Mutating an antibody Fv against the transcriptional regulator ImmR

The target was ImmR, a helix-turn-helix transcriptional regulator from Eubacteriales. Its site was a largely helical surface with adjoining loop residues.

Target sequence: MTKLPERLRLLRKERHMTQAETAQAMEMVYITYRRYETGEREPDASTLVRMADFYQVTLDYLVGRSEKRS

Starting antibody Fv: VH: EVQLVESGGGLVKPGGSLRLSCAASGFTVGDYIMHWVRQTPEKRLEWVATIFPFTGLKYFPDSVKGRFTISRDNAKNSLYLQMNSLRAEDTAVYYCARTSKEKTPSGWRPDVVWGQGTTVTVSS VL: DIVMTQTPLSLSVTPGQPASISCKSSQRLLDGDGETYLNWYLQKPGQSPQLLIYYASSRESGVPDRFSGSGSGTDFTLKISRVEAEDVGVYYCMQSLILPYTFGGGTKVEIK

All structures and binding effects described here were inferred by computation, and none was measured. Residues are numbered sequentially along each chain, without an antibody numbering scheme.

In the starting model, the heavy chain lay against target R15, H16, M17, A25, F54 and Q56, while the light chain met target R12, T18 through E21, Q24 and Y30. Each mutant was made from and compared with the baseline, the best design up to that point. Mutations were carried forward only where stated.

Heavy Y32->D and heavy K101->I, made together, left the modelled interface about as good as before. Neither residue at heavy position 32, in CDR-H1, touched the target consistently. In CDR-H3, isoleucine still rested against target H16 but lacked the backbone hydrogen bond seen with lysine, while heavy W108 gained contact with target K13.

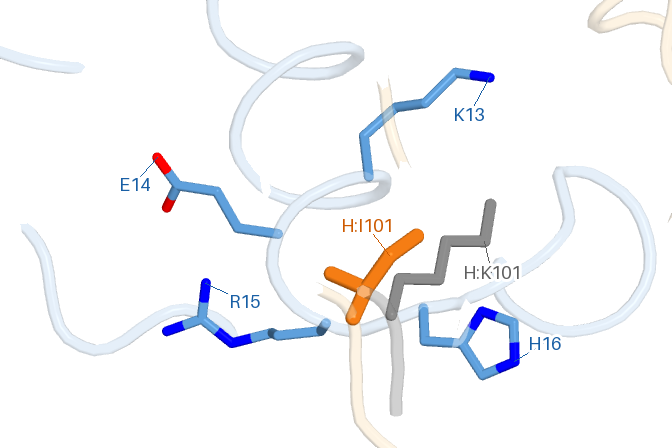
Heavy K101->I is shown with the old side chain in gray, the new one in orange, and target K13, E14, R15 and H16 in blue. Throughout, dashed lines are the polar contacts of just the one model drawn; the text goes by what most predictions agree on, which may be fewer bonds.

Heavy K101->R was expected neither to help nor to hurt. Arginine, also long and positively charged, preserved both the packing and the backbone hydrogen bond with target H16.

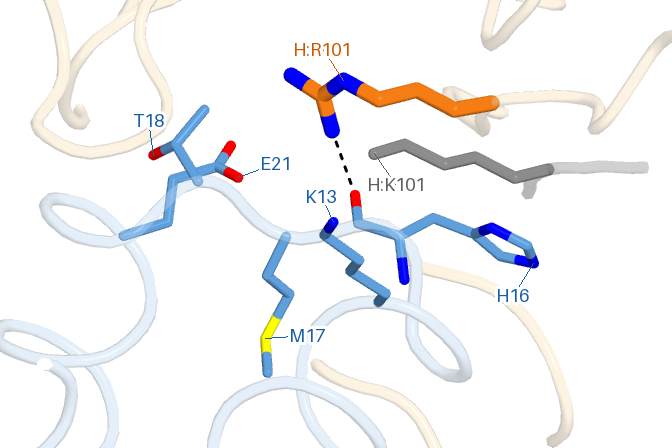
Heavy K101->R is shown with target K13, H16, M17, T18 and E21.

Heavy S106->D made no appreciable difference to the modelled interface. This CDR-H3 position had no lasting contact with the target as serine or aspartate, so the added charge probably had little to act on.

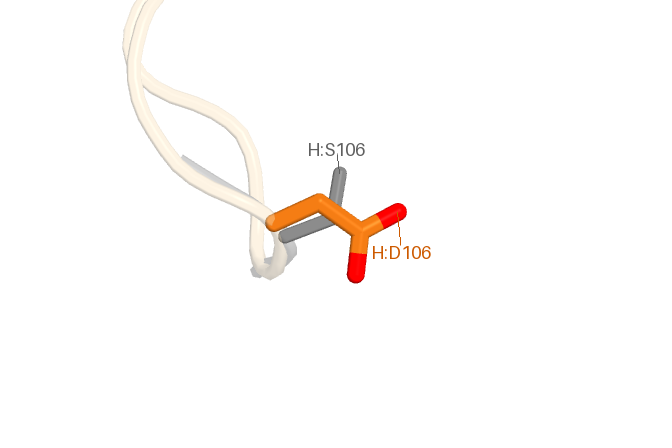
Heavy S106->D is shown with the old binder laid onto the new pose and no target residue near enough to draw.

With light G32->L, the modelled interface deteriorated sharply. The CDR-L1 glycine had made a backbone hydrogen bond to target Y30, whereas the mutant could not be placed reliably on the target. Having no side chain, glycine may have allowed a close approach or a loop shape that leucine could not.

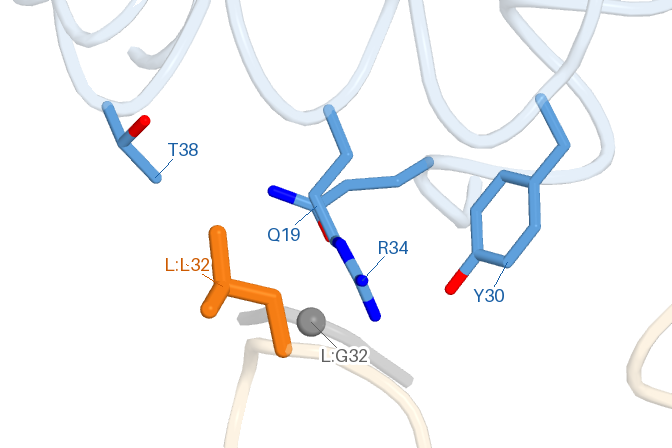
Light G32->L is shown with target Q19, Y30, R34 and T38.

Heavy L57->V was predicted to be neutral. Valine lay against target A25 as leucine had, suggesting that a shorter hydrophobic side chain sufficed at this CDR-H2 position.

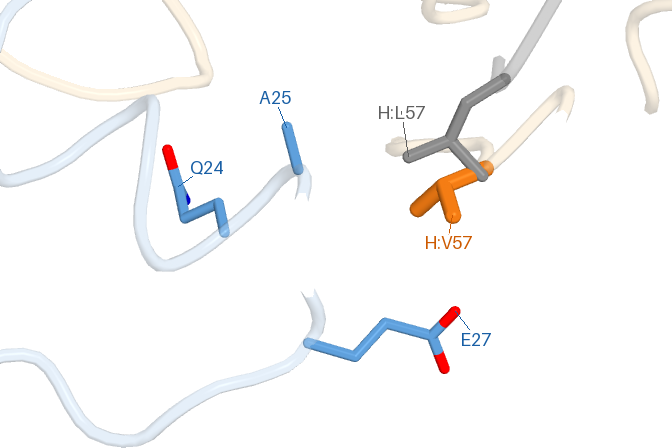
Heavy L57->V is shown with target Q24, A25 and E27.

After light I98->F, the modelled interface was about level with the baseline. The CDR-L3 phenylalanine kept isoleucine's contacts with target A20 and Q24 and also reached target Y30, to which light D31 gained a hydrogen bond. However, light D31 and L97 stopped packing against target T18, and heavy K101 came near the similarly charged target R12. The gains and losses may have cancelled.

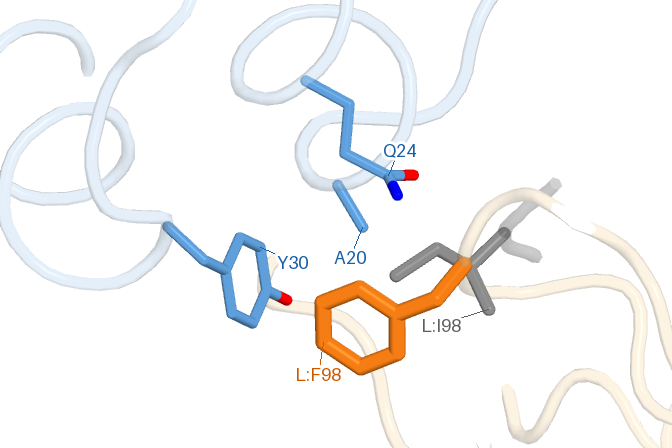
Light I98->F is shown with target A20, Q24 and Y30.

Heavy L57->M was expected to have little effect. Methionine retained the contact with target A25 and extended to target E27. Leucine, valine and methionine thus seemed interchangeable, perhaps because each could cover the small, nonpolar alanine.

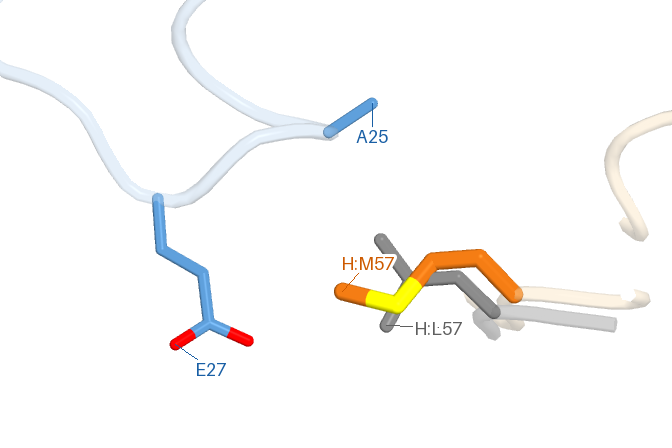
Heavy L57->M is shown with target A25 and E27.

Light D33->Y combined with light I98->L was expected to hurt. In the baseline, light D33 in CDR-L1 formed a salt bridge with target R12, and light I98 touched target A20 and Q24. The mutant had no dependable binding geometry to compare. Losing the negative charge was a plausible cause, but neither mutation was tested alone.

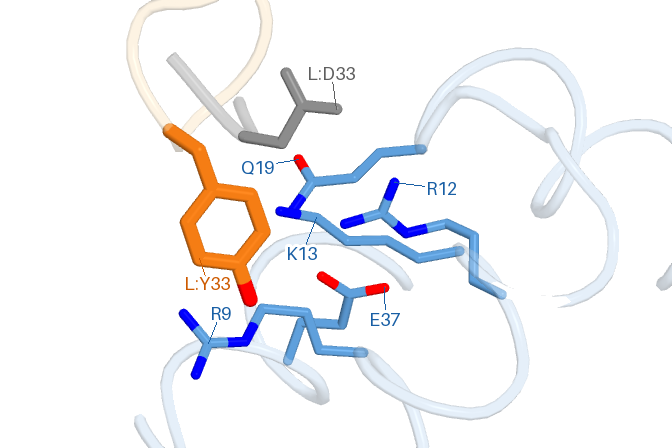
Light D33->Y is shown with target R9, R12, K13, Q19 and E37, with the mutant laid onto the earlier design's pose.

With heavy T55->N and heavy Y59->F, the modelled interface improved, and this mutant became the baseline. Both mutations lay in CDR-H2. Threonine had packed against target F54, whereas asparagine only grazed target F54 and Q56. Phenylalanine, lacking tyrosine's hydroxyl, settled against target Q24, which tyrosine had scarcely reached. The benefit could not be assigned to either mutation separately.

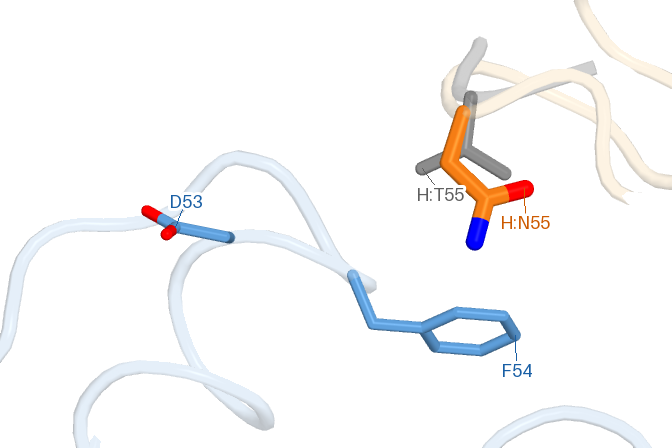
Heavy T55->N is shown with target D53 and F54.

Heavy K101->H caused the modelled interface to deteriorate. Histidine made a backbone-to-backbone hydrogen bond with target H16, but its packing shifted from that residue to target T18. Meanwhile, T18 lost its packing with light D31 and its hydrogen bond with the light L97 backbone, although light D31 gained a bond to target Y30. Unlike lysine, arginine or isoleucine, the ring may have disturbed the light chain's hold on T18.

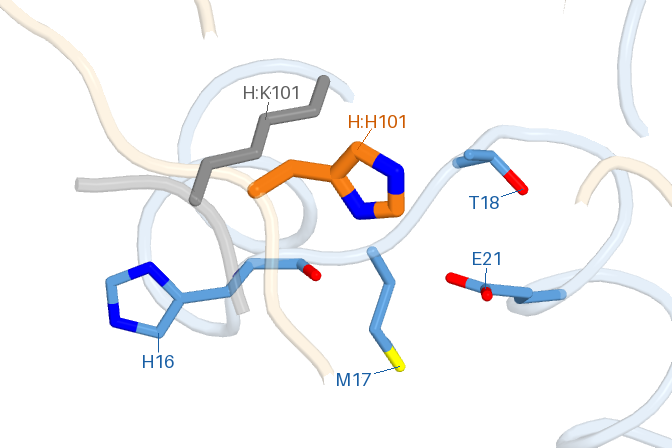
Heavy K101->H is shown with target H16, M17, T18 and E21, with the old binder laid onto the new pose.

Heavy F54->K was expected to help greatly and was carried forward. The CDR-H2 phenylalanine had rested on target R15, while lysine only brushed target R15 and Q56. These contacts did not explain the gain, since the mutation gave up packing and put a positive charge near an arginine.

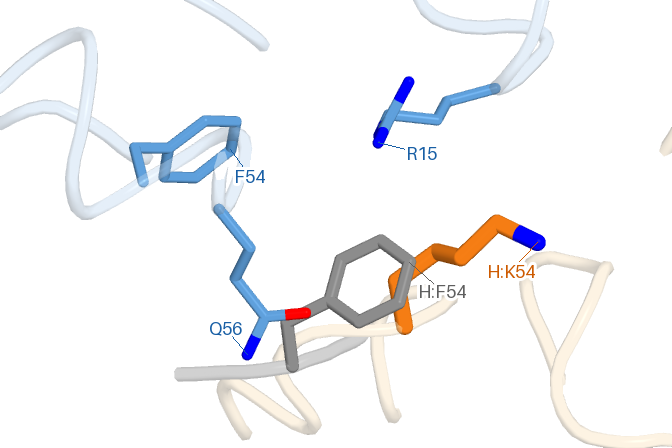
Heavy F54->K is shown with target R15, F54 and Q56.

Heavy I33->H improved the modelled interface and joined the baseline. In CDR-H1, isoleucine had by now only glancing contact with target R15, H16, M17 and E21. Histidine formed a hydrogen bond to the backbone of target R15 and packed against target M17, although heavy K101 lost its backbone bond to target H16. A flat ring with polar nitrogens seemed to suit a spot where an accessible backbone adjoined a hydrophobic side chain.

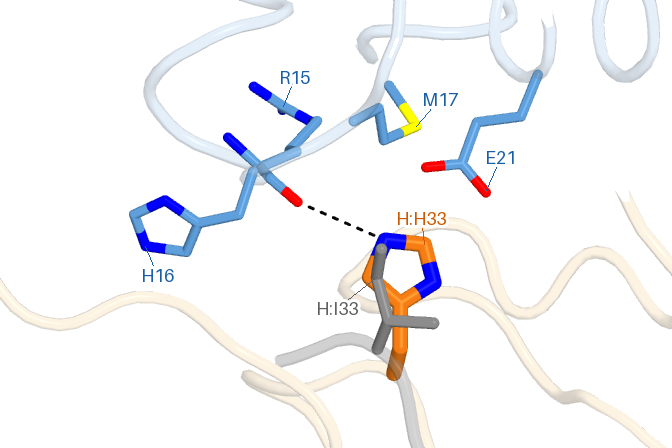
Heavy I33->H is shown with target R15, H16, M17 and E21.

Heavy H33->N was expected to hurt severely. Asparagine kept the hydrogen bond to the target R15 backbone but no longer packed against target M17. Heavy F52 also lost contact with target F54. New packing by heavy F59, heavy S100 and light Y101, against target Q24, H16 and E21 respectively, did not compensate. Taken with isoleucine, this suggested that the position needed both hydrogen bonding and packing.

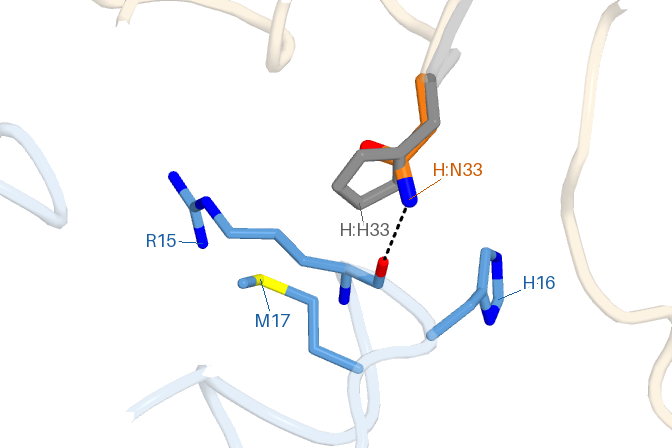
Heavy H33->N is shown with target R15, H16 and M17.

With heavy K54->E, the modelled interface deteriorated greatly. Glutamate formed a salt bridge with target R15, which lysine had hardly touched, but heavy F52 and N55 lost their packing against target F54 and Q56, respectively. One reading, consistent with phenylalanine as well, was that engaging R15 from this position held CDR-H2 in a less favorable arrangement. A complementary charge pair did not guarantee a better design.

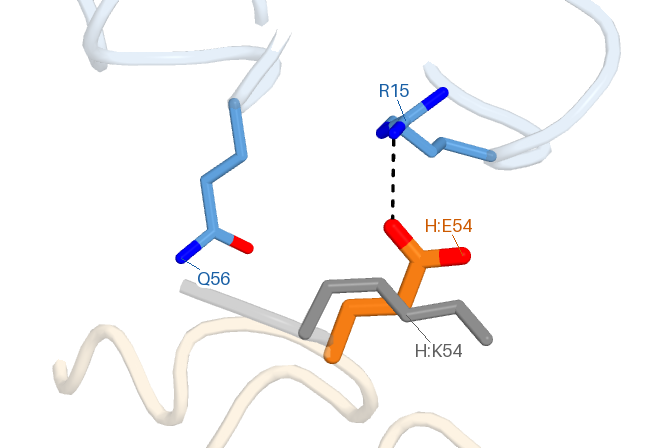
Heavy K54->E is shown with target R15 and Q56.

Heavy N55->Y was expected to hurt substantially. In the current baseline, asparagine made a hydrogen bond to the backbone of target F54 and lay against target Q56. Tyrosine kept only the Q56 contact, and heavy F52 lost its packing with target F54, although light Y101 gained packing with target E21. The compact amide probably reached the backbone in a way that the bulky ring could not.

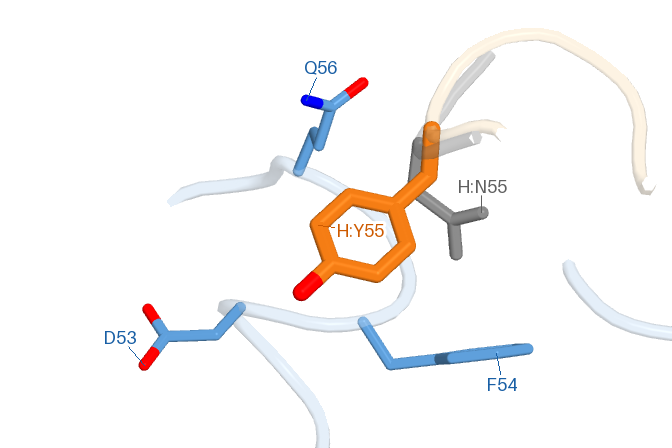
Heavy N55->Y is shown with target D53, F54 and Q56.

Light D31->Q brought a large deterioration in the modelled interface. The CDR-L1 aspartate had hydrogen-bonded to the backbone of target Q19 and A20. Glutamine preserved the packing against target T18 and Q19 but lost the bond to A20. Target Q19 and A20 lay at the start of a helix, where exposed backbone NH groups often favor a short, negatively charged side chain. The longer, neutral glutamine was probably a poorer cap.

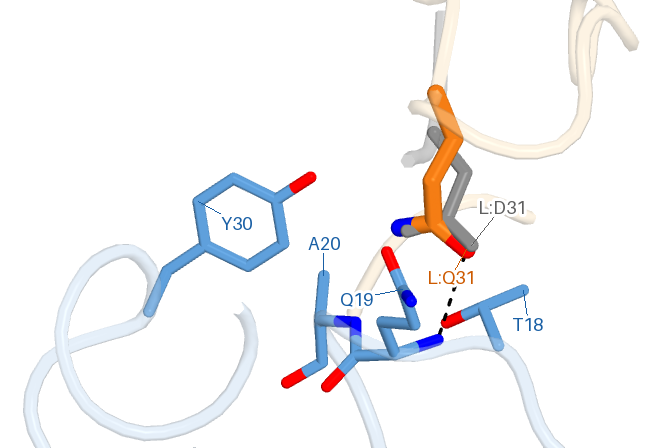
Light D31->Q is shown with target T18, Q19, A20 and Y30.

Heavy P53->E was expected to hurt. Both residues packed against target R15, but in the mutant heavy F52 lost contact with target F54, while light D33 regained a salt bridge with target R12 that the baseline no longer made. Proline's rigidity may have helped to shape CDR-H2 and position the neighboring heavy F52.

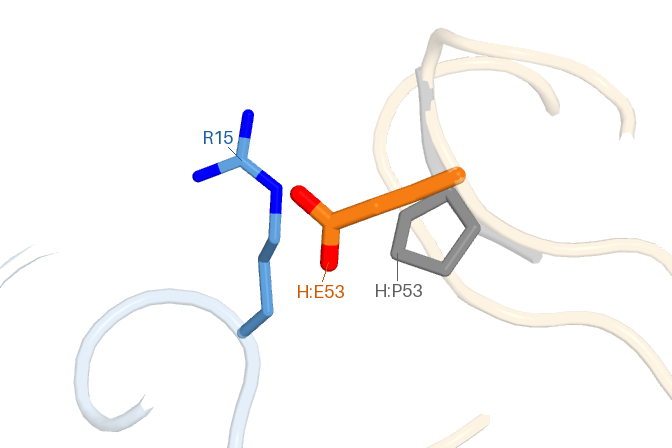
Heavy P53->E is shown with target R15.

When heavy L57->M was paired with light D31->T, the modelled interface deteriorated steeply. Methionine kept leucine's contacts with target A25 and F54. Threonine lost aspartate's bonds to the backbone of target Q19 and A20, and merely skimmed target Q19 and Y30. Light D33 gained a salt bridge with target R12 and contact with target Q19, and light Y101 packed against target E21, without making up the difference. Since heavy L57->M alone had been neutral on an earlier baseline, light D31->T was the likelier cause, though it was not tested separately.

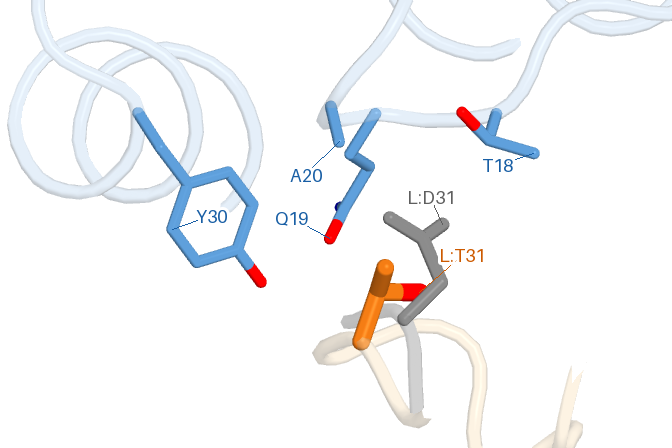
Light D31->T is shown with target T18, Q19, A20 and Y30.

The best design carried heavy I33->H, F54->K, T55->N and Y59->F, with the light chain unchanged. Its interface was modelled with confidence and was predicted to be far better than that of the starting antibody.

Final sequence: VH: EVQLVESGGGLVKPGGSLRLSCAASGFTVGDYHMHWVRQTPEKRLEWVATIFPKNGLKFFPDSVKGRFTISRDNAKNSLYLQMNSLRAEDTAVYYCARTSKEKTPSGWRPDVVWGQGTTVTVSS VL: DIVMTQTPLSLSVTPGQPASISCKSSQRLLDGDGETYLNWYLQKPGQSPQLLIYYASSRESGVPDRFSGSGSGTDFTLKISRVEAEDVGVYYCMQSLILPYTFGGGTKVEIK

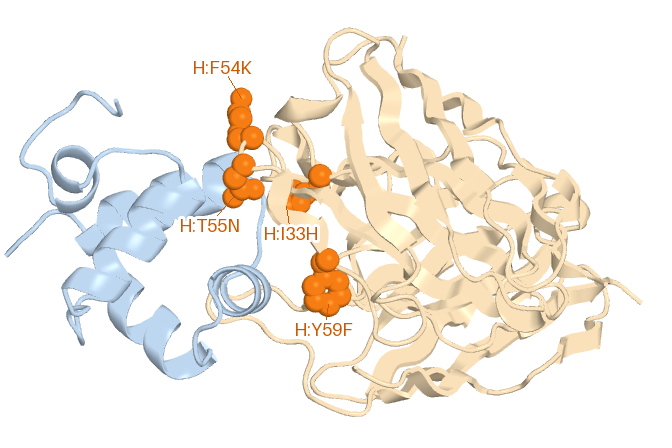
The whole final complex is shown with the target in pale blue, the binder in pale orange and the side chains that differ from the start as orange spheres.

Against this target, the predictions favored hydrogen bonds to its backbone, supported by nearby packing. On the heavy chain, this meant histidine at position 33 to engage target R15 and M17, and asparagine at 55 to engage target F54 and Q56. Heavy N55 arrived together with heavy F59, so their shares of that gain remained unresolved. Heavy F52 and L57 supplied hydrophobic cover for target A25 and F54, while heavy K101 and W108 lay against target H16. Proline was preferred at heavy position 53 and lysine at 54, whereas position 57 accepted each hydrophobic residue tried.

On the light chain, the predictions favored aspartate at position 31 to cap the helix at target Q19 and A20, and glycine at 32 beside target Y30. Light Y37, L97, I98, L99 and Y101 completed the interface along target T18, A20, E21 and Q24, with phenylalanine tolerated at position 98. The changes to avoid were glutamine and probably threonine at light 31, bulk at light 32 or heavy 55, a smaller polar residue at heavy 33, histidine at heavy 101, and glutamate at heavy 53 or 54, even with target R15 close by.